Interviewer: The target is a bacterial BrnT family toxin: MLLFEWDSDKAKKNLQTHGASFEEASTTFGDPLSLTIHDPLHSEREERFVLIGYSYANRLLIVVHTERGDRTRIVSARKATPKERNQYREENAKRQ

The starting nanobody, numbered sequentially along its chain, is: QVQLQESGGGLVQAGGSLRLSCTTSGFGLFVPAGSWFRQAPGEEREFVGAINEAGDRTDYADSVKGRFTISRDNAKNTFYLQMNSLKTEDTAVYYCAADLVPDDWRSEDPDYWGQGTQVTVSS

Backbone model:
Amino acid sequence: MLLFEWDSDKAKKNLQTHGASFEEASTTFGDPLSLTIHDPLHSEREERFVLIGYSYANRLLIVVHTERGDRTRIVSARKATPKERNQYREENAKRQ
Amino acid sequence: QVQLQESGGGLVQAGGSLRLSCTTSGFGLFVPAGSWFRQAPGEEREFVGAINEAGDRTDYADSVKGRFTISRDNAKNTFYLQMNSLKTEDTAVYYCAADLVPDDWRSEDPDYWGQGTQVTVSS
């Protein structure tokens, strides 16, 4: 069972800005076709992961997260662009 | 490695136009939000404008609104700053910047920065 955490003020801003709650974003981790990329290029001071996956609400989201011990910390989330959606399909086609 | 590369800077007469480009690489399958900043000598870096990931939302600083336009071509991993009706006050080093998911739709503290390109507007 995955355990999630986040800053509540950041979650409110993210919902207003991007139209995605962190509760919905956490459900993308249940997408068996989700793709996660470790972002070693982002910063040496903070290790970040970027996930693309479908939420419970059937929306394809981009979710930025970090690992905090046994918890996954959600940092931000947004809807995927058309280009990102095409890449999600192409990458998953390669995995078959 | 993420890289942002500005191009198109130079010398232009007041009233003229110039188009800057920012080409991004190293984001893999992801598309970043883009923004432009500028810094005149002895001044703090200031926000010029921003464009979201899909390219369908833009915003501008009041000082450039109506004169500058930001657009993007995600097939080329490039976004643009079209500068019209240039004034001597627009003279600065212009930086492009990017963020995968900014805290608000326009990022005021982006994660990635270009090296800057000089724009000089002569009277």

Designer: Every structure and binding outcome here is a computed prediction rather than a measurement.

Interviewer: The first round is G26S in the binder's CDR1, where glycine makes no lasting target contact. Does it sacrifice binding strength?

Designer: No, predicted strength is about the same. Serine doesn't engage the target either, which probably explains why. The starting design remains the current lead.

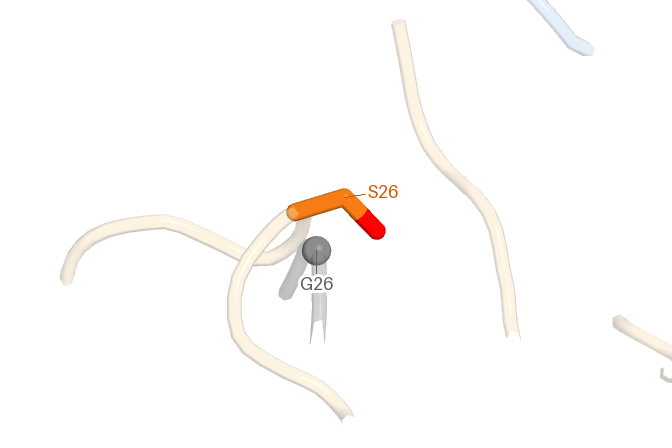
G26S, with no target residue near enough to draw; close-ups show old side chains in gray, new ones in orange and target residues in blue. Dashes in these pictures mark polar contacts in a single prediction; the text follows the consensus of the predictions, so the two can differ.

Interviewer: In CDR3, D111 forms a salt bridge with target R48, and Y112 rests against target L41. Is D111L with Y112L likely to harm binding?

Designer: No, it is predicted to be neutral, and neither mutation is kept. The bridge disappears, but L112 still meets target L41, joined by binder F27 and D99, while binder F30 reaches target I52. The added packing may offset the loss.

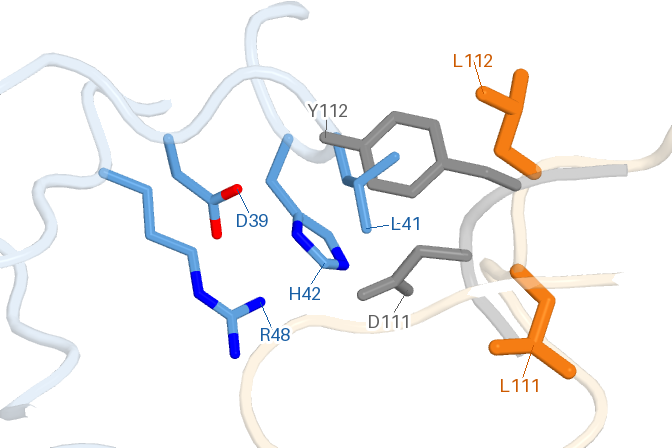
D111L and Y112L beside target D39, L41, H42 and R48.

Interviewer: Y112F alone changes that tyrosine against target L41. Is this variant worse at binding than the current lead?

Designer: Yes, it is predicted to be worse. It has no reliable modeled placement, so contacts cannot explain why.

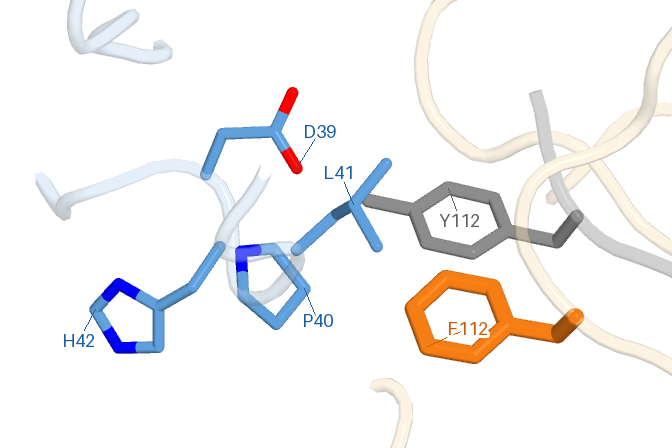
Y112F near target D39, P40, L41 and H42.

Interviewer: V101 in CDR3 touches target H18, V64, S76, A77 and R78. Could V101S boost binding?

Designer: Yes, it is expected to, and it becomes the current lead. Serine keeps the contact with target V64 and hydrogen-bonds to target R48, while binder F30 gains target L51 and I52. A polar group seems to suit the nearby arginine better than valine's hydrocarbon.

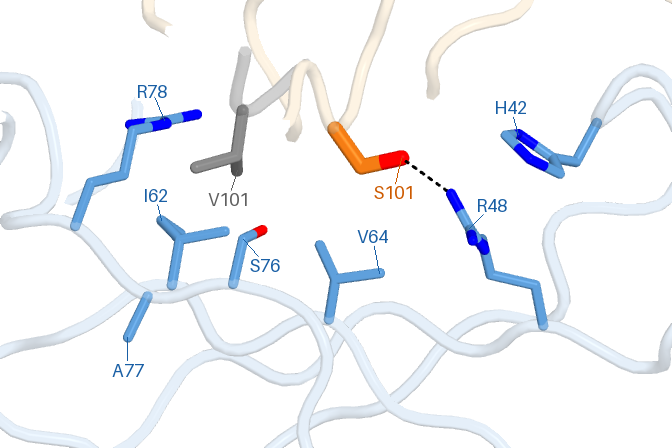
V101S among target R48, V64, S76 and R78.

Interviewer: Its neighbor L100 now sits against target V50. How do you rate L100T?

Designer: Harmful, by the prediction, so leucine stays. Threonine hydrogen-bonds to target D39, but binder Y112 loses its own bond to that residue. The mutation may give up hydrophobic packing merely to exchange one hydrogen bond for another.

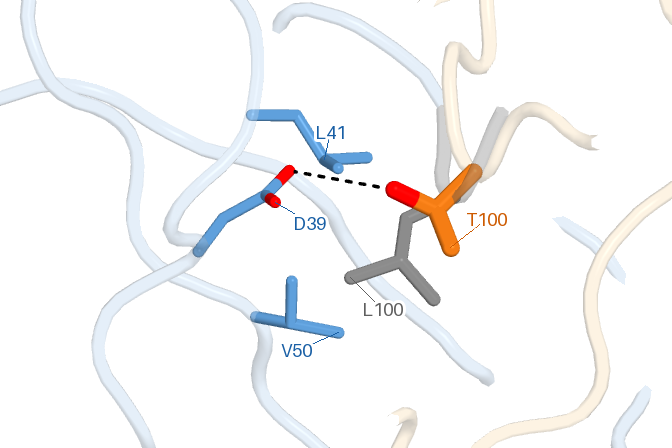
L100T beside target D39, L41 and V50.

Interviewer: A54 in CDR2 grazes target T81, and binder S101 contacts target R48 and V64. Does A54Y with S101D sacrifice binding strength?

Designer: No, predicted strength improves, and both join the current lead. Y54 lies against target R78 and T81 and hydrogen-bonds to the K79 backbone. D101 makes a salt bridge with target R48 and a hydrogen bond with S76. Binder P102 also gains target S76 and R78, and binder D103 bonds to target H18. Charge pairing and a broader surface may both help, though this round cannot separate them.

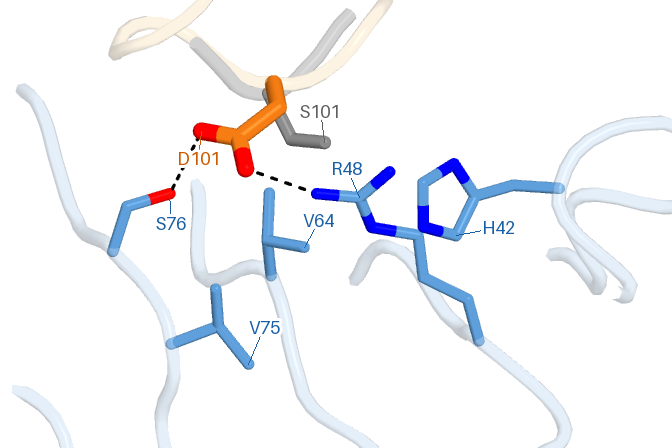
S101D among target R48, V64 and S76.

Interviewer: Next come L29I and Y54S. L29 in CDR1 touches target I52 and Q87, while Y54 meets target R78, K79 and T81. Is this variant a worse binder than the current lead?

Designer: Yes, it is predicted to be worse. I29 keeps leucine's partners and adds target L35, but S54 only brushes target T81. Losing the tyrosine may outweigh that gain and new contacts with target K10 and T17, although either mutation could be responsible.

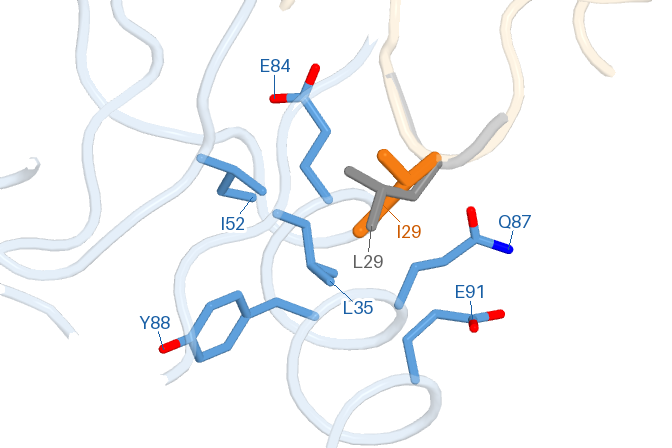
L29I near target L35, I52 and Q87.

Interviewer: P102 in CDR3 nestles against target S76 and R78. Could P102Q strengthen binding?

Designer: No, it is expected to weaken binding sharply. Glutamine hydrogen-bonds to both, and through its backbone to target H18, but binder D101 and D103 lose their hydrogen bonds and L100 leaves target D39. Proline's rigid ring probably holds its neighbors in position.

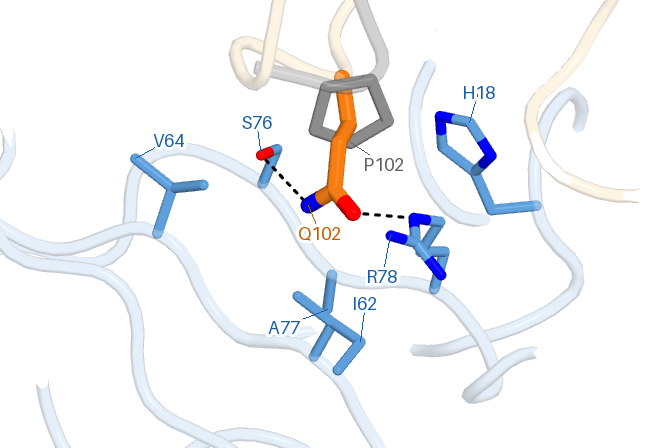
P102Q beside target H18, S76 and R78.

Interviewer: F30 in CDR1 lies on target I37, V50, L51, I52 and I62. How do you rate F30N?

Designer: Very harmful, as modeled. No trustworthy bound arrangement emerges, so the new contacts are unknown. A small polar amide presumably cannot replace an aromatic ring on that hydrophobic stretch of strands.

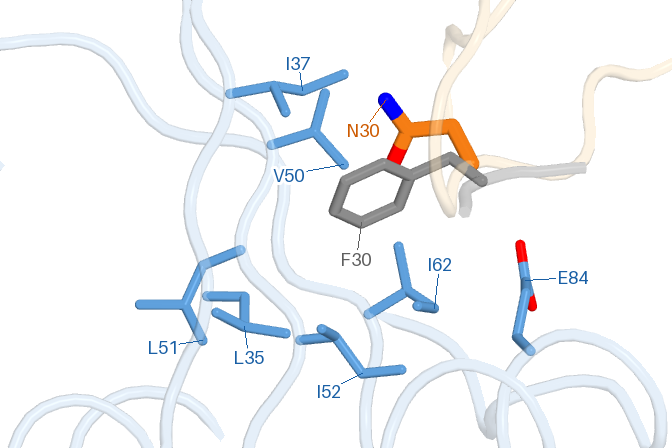
F30N, laid onto the earlier design's pose, with target I37, V50, L51, I52 and I62.

Interviewer: D104 in CDR3 has a salt bridge with target R48. Does D104E cost binding strength?

Designer: No, predicted strength improves, making this the current lead. The longer glutamate has no consistent target partner, and binder Y54 loses its contact with target R78, so the contacts don't explain the gain.

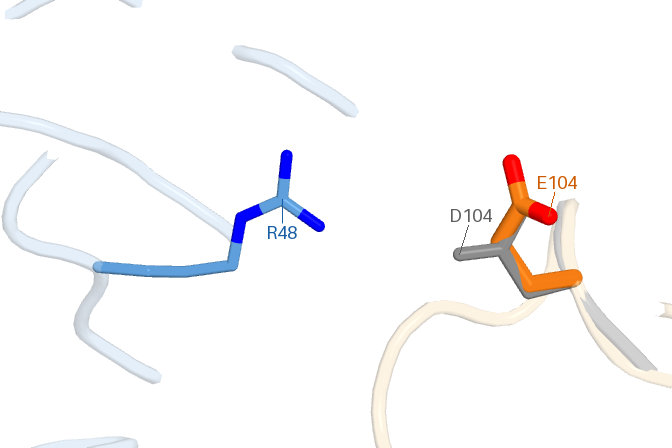
D104E with target R48.

Interviewer: D103 in CDR3 pairs with the charge of target K10 and hydrogen-bonds to target H18. Is D103V likely to be harmful?

Designer: Yes, it is expected to be very harmful. Valine touches target K10, K13 and N14, and its backbone bonds to T17. Despite other gains along the loop, binder P102 loses its packing and L100 leaves target V50. The new contacts apparently cannot replace the carboxylate's interactions.

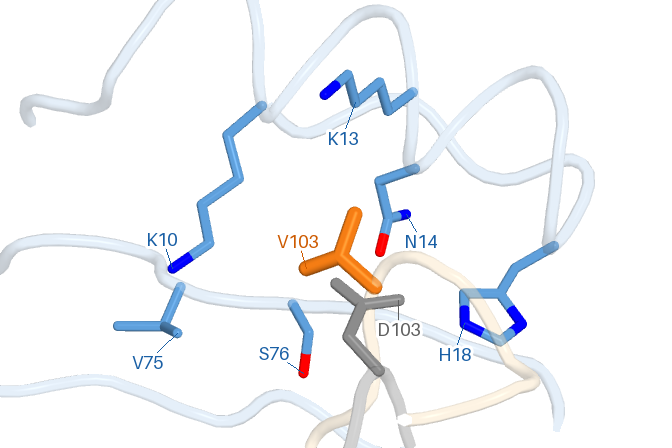
D103V near target K10, K13, N14 and H18.

Interviewer: Binder D111 now touches and hydrogen-bonds to target H42, close to the like charge of target D39. Does D111F bind worse than the current lead?

Designer: Yes, in the prediction it does. Phenylalanine removes the charge conflict and meets target L41 and H42, but binder L100 loses target D39. The ring's bulk may unsettle the loop.

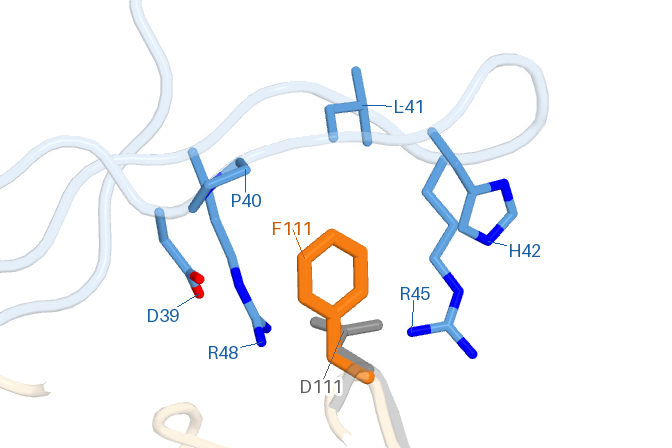
D111F beside target D39, L41 and H42.

Interviewer: D103L replaces the aspartate that engages target K10 and H18. Could it boost binding?

Designer: No, it is predicted to reduce binding greatly. Leucine lies against target K10, K13 and N14, without the salt bridge or hydrogen bond. Like valine, it suggests that this helical site prefers an acidic partner to a greasy one.

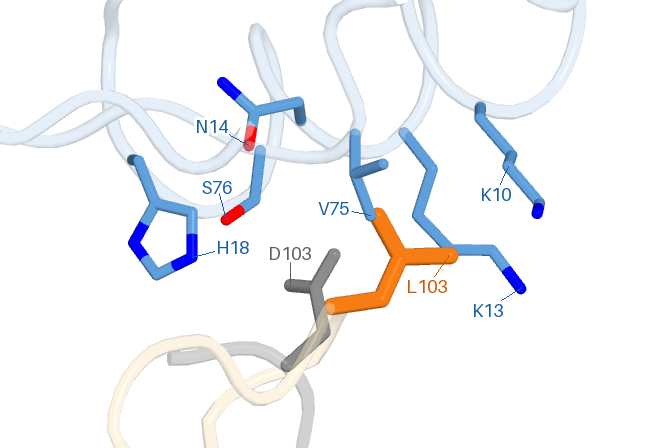
D103L near target K10, K13, N14 and H18.

Interviewer: Binder Y112 now rests on target D39 and L41 and hydrogen-bonds to that aspartate. How do you rate Y112L alone?

Designer: Harmful, according to the prediction. Leucine retains target L41 but loses D39, even as binder V2 and F27 gain contacts around target P40. The hydrogen bond may matter here. The earlier neutral round also included D111L and began from a design lacking that bond.

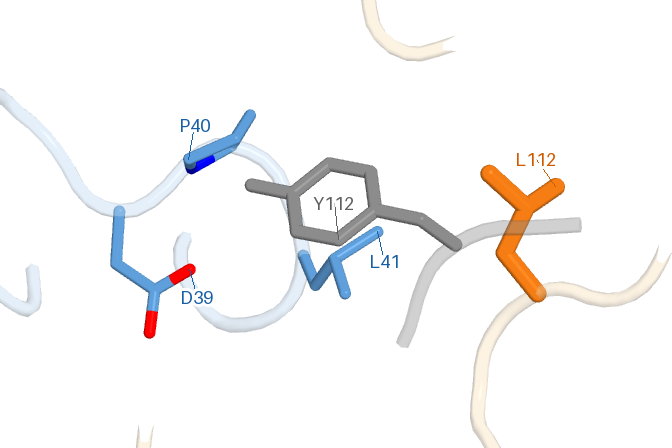
Y112L beside target D39, P40 and L41.

Interviewer: Binder Y54 contacts target K79 and T81, while W105 in CDR3 has no stable target partner. Does Y54A with W105L sacrifice binding strength?

Designer: Yes, predicted strength falls steeply. A54 just skims target T81, and L105 stays unengaged. Binder L100 and Y112 lose packing against target D39, and binder D103 loses target H18. The missing tyrosine could be the cause, or tryptophan may support the loop's shape.

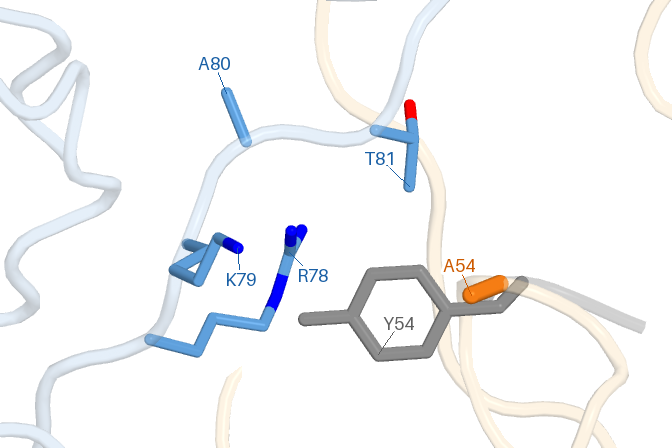
Y54A with target R78, K79, A80 and T81.

Interviewer: Binder D101 has its salt bridge to target R48 and hydrogen bond to target S76. Is D101S likely to hurt?

Designer: Yes, a large loss is predicted. Serine hydrogen-bonds to target R48 and touches V64, while binder L100, P102 and D103 lose contacts. This isolates the aspartate's value: serine is favored over valine, but a full negative charge seems to anchor the loop better still.

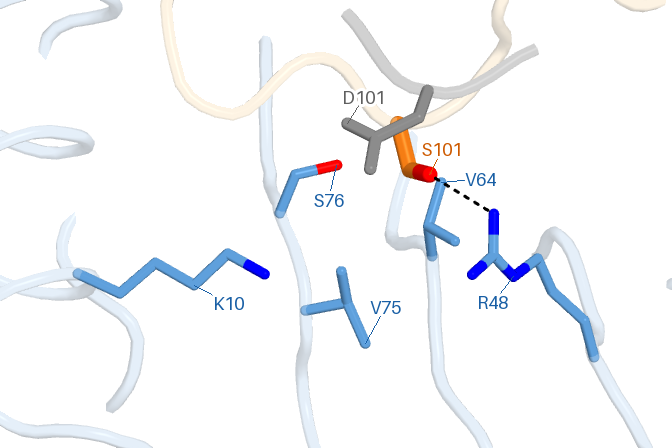
D101S among target R48, V64 and S76.

Interviewer: E53 in CDR2 lies along target R78 and forms a salt bridge with it. Is E53Y worse than the current lead?

Designer: Yes, it is predicted to be far worse. Tyrosine still touches the arginine, but the bridge is gone and binder L100 loses target D39. Charge probably matters more than contact alone.

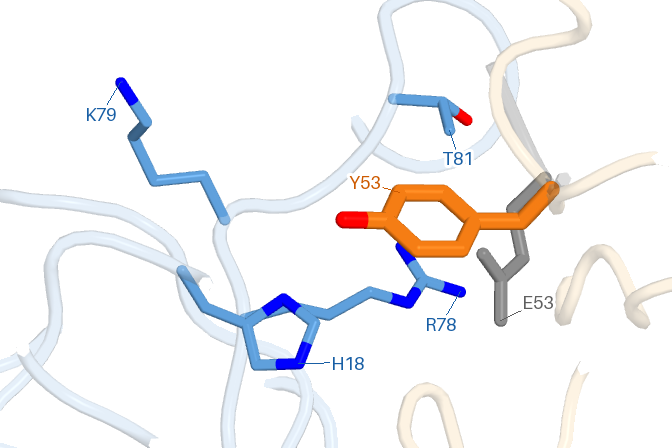
E53Y near target H18, R78, K79 and T81.

Interviewer: D111W replaces the aspartate bonded to target H42 and close to target D39. Could it improve binding?

Designer: No, predicted binding drops sharply. Tryptophan touches target D39, H42 and R48 and hydrogen-bonds to the histidine, yet binder L100 again loses target D39. As with phenylalanine, bulk may be the trouble.

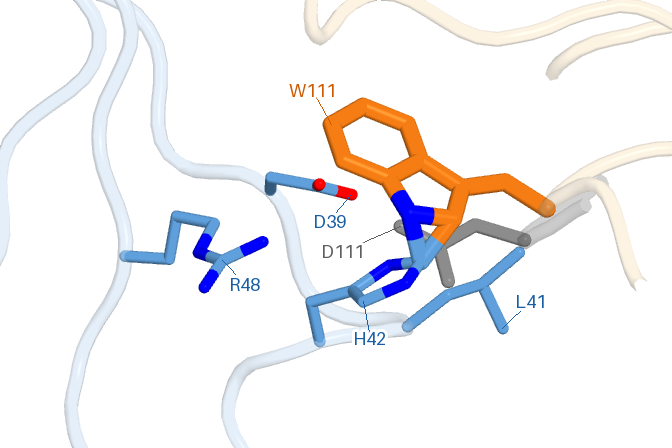
D111W beside target D39, H42 and R48.

Interviewer: Which design comes out best overall?

Designer: The one carrying A54Y, V101D and D104E, predicted to bind far better than the start, with a confidently modeled interface: QVQLQESGGGLVQAGGSLRLSCTTSGFGLFVPAGSWFRQAPGEEREFVGAINEYGDRTDYADSVKGRFTISRDNAKNTFYLQMNSLKTEDTAVYYCAADLDPDEWRSEDPDYWGQGTQVTVSS

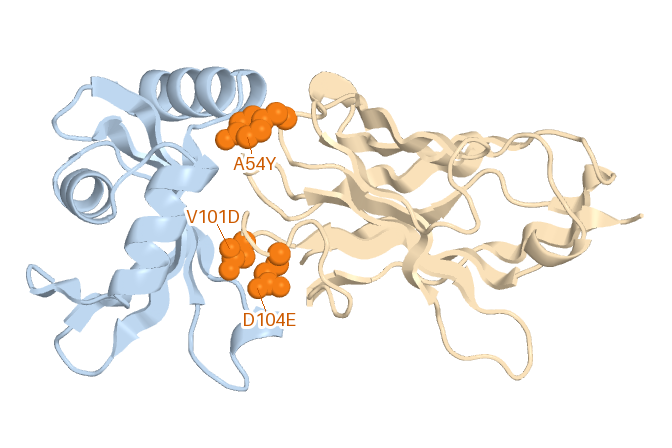
The final complex, with the target pale blue, the binder pale orange and the changed side chains as orange spheres.

Interviewer: What does this target want from a binder?

Designer: The predictions favor a hydrophobic anchor plus well-placed acids. Binder F30 covers the target's patch around I37, V50 and I62, while binder E53, D101 and D103 pair with target R78, R48 and K10, respectively.

They also favor a hydrophobic L100 and a rigid P102 in the binder, with Y112 against target D39 and L41. Binder Y54 looks useful beside target K79 and T81, though it never changes alone, and E104 is preferred for unclear reasons.

They argue against neutralizing the three paired acids, putting small polar residues at binder positions 30 or 100, or placing large aromatics at 111. Extra contacts often fail to improve predicted binding when CDR3 gives up those it already has.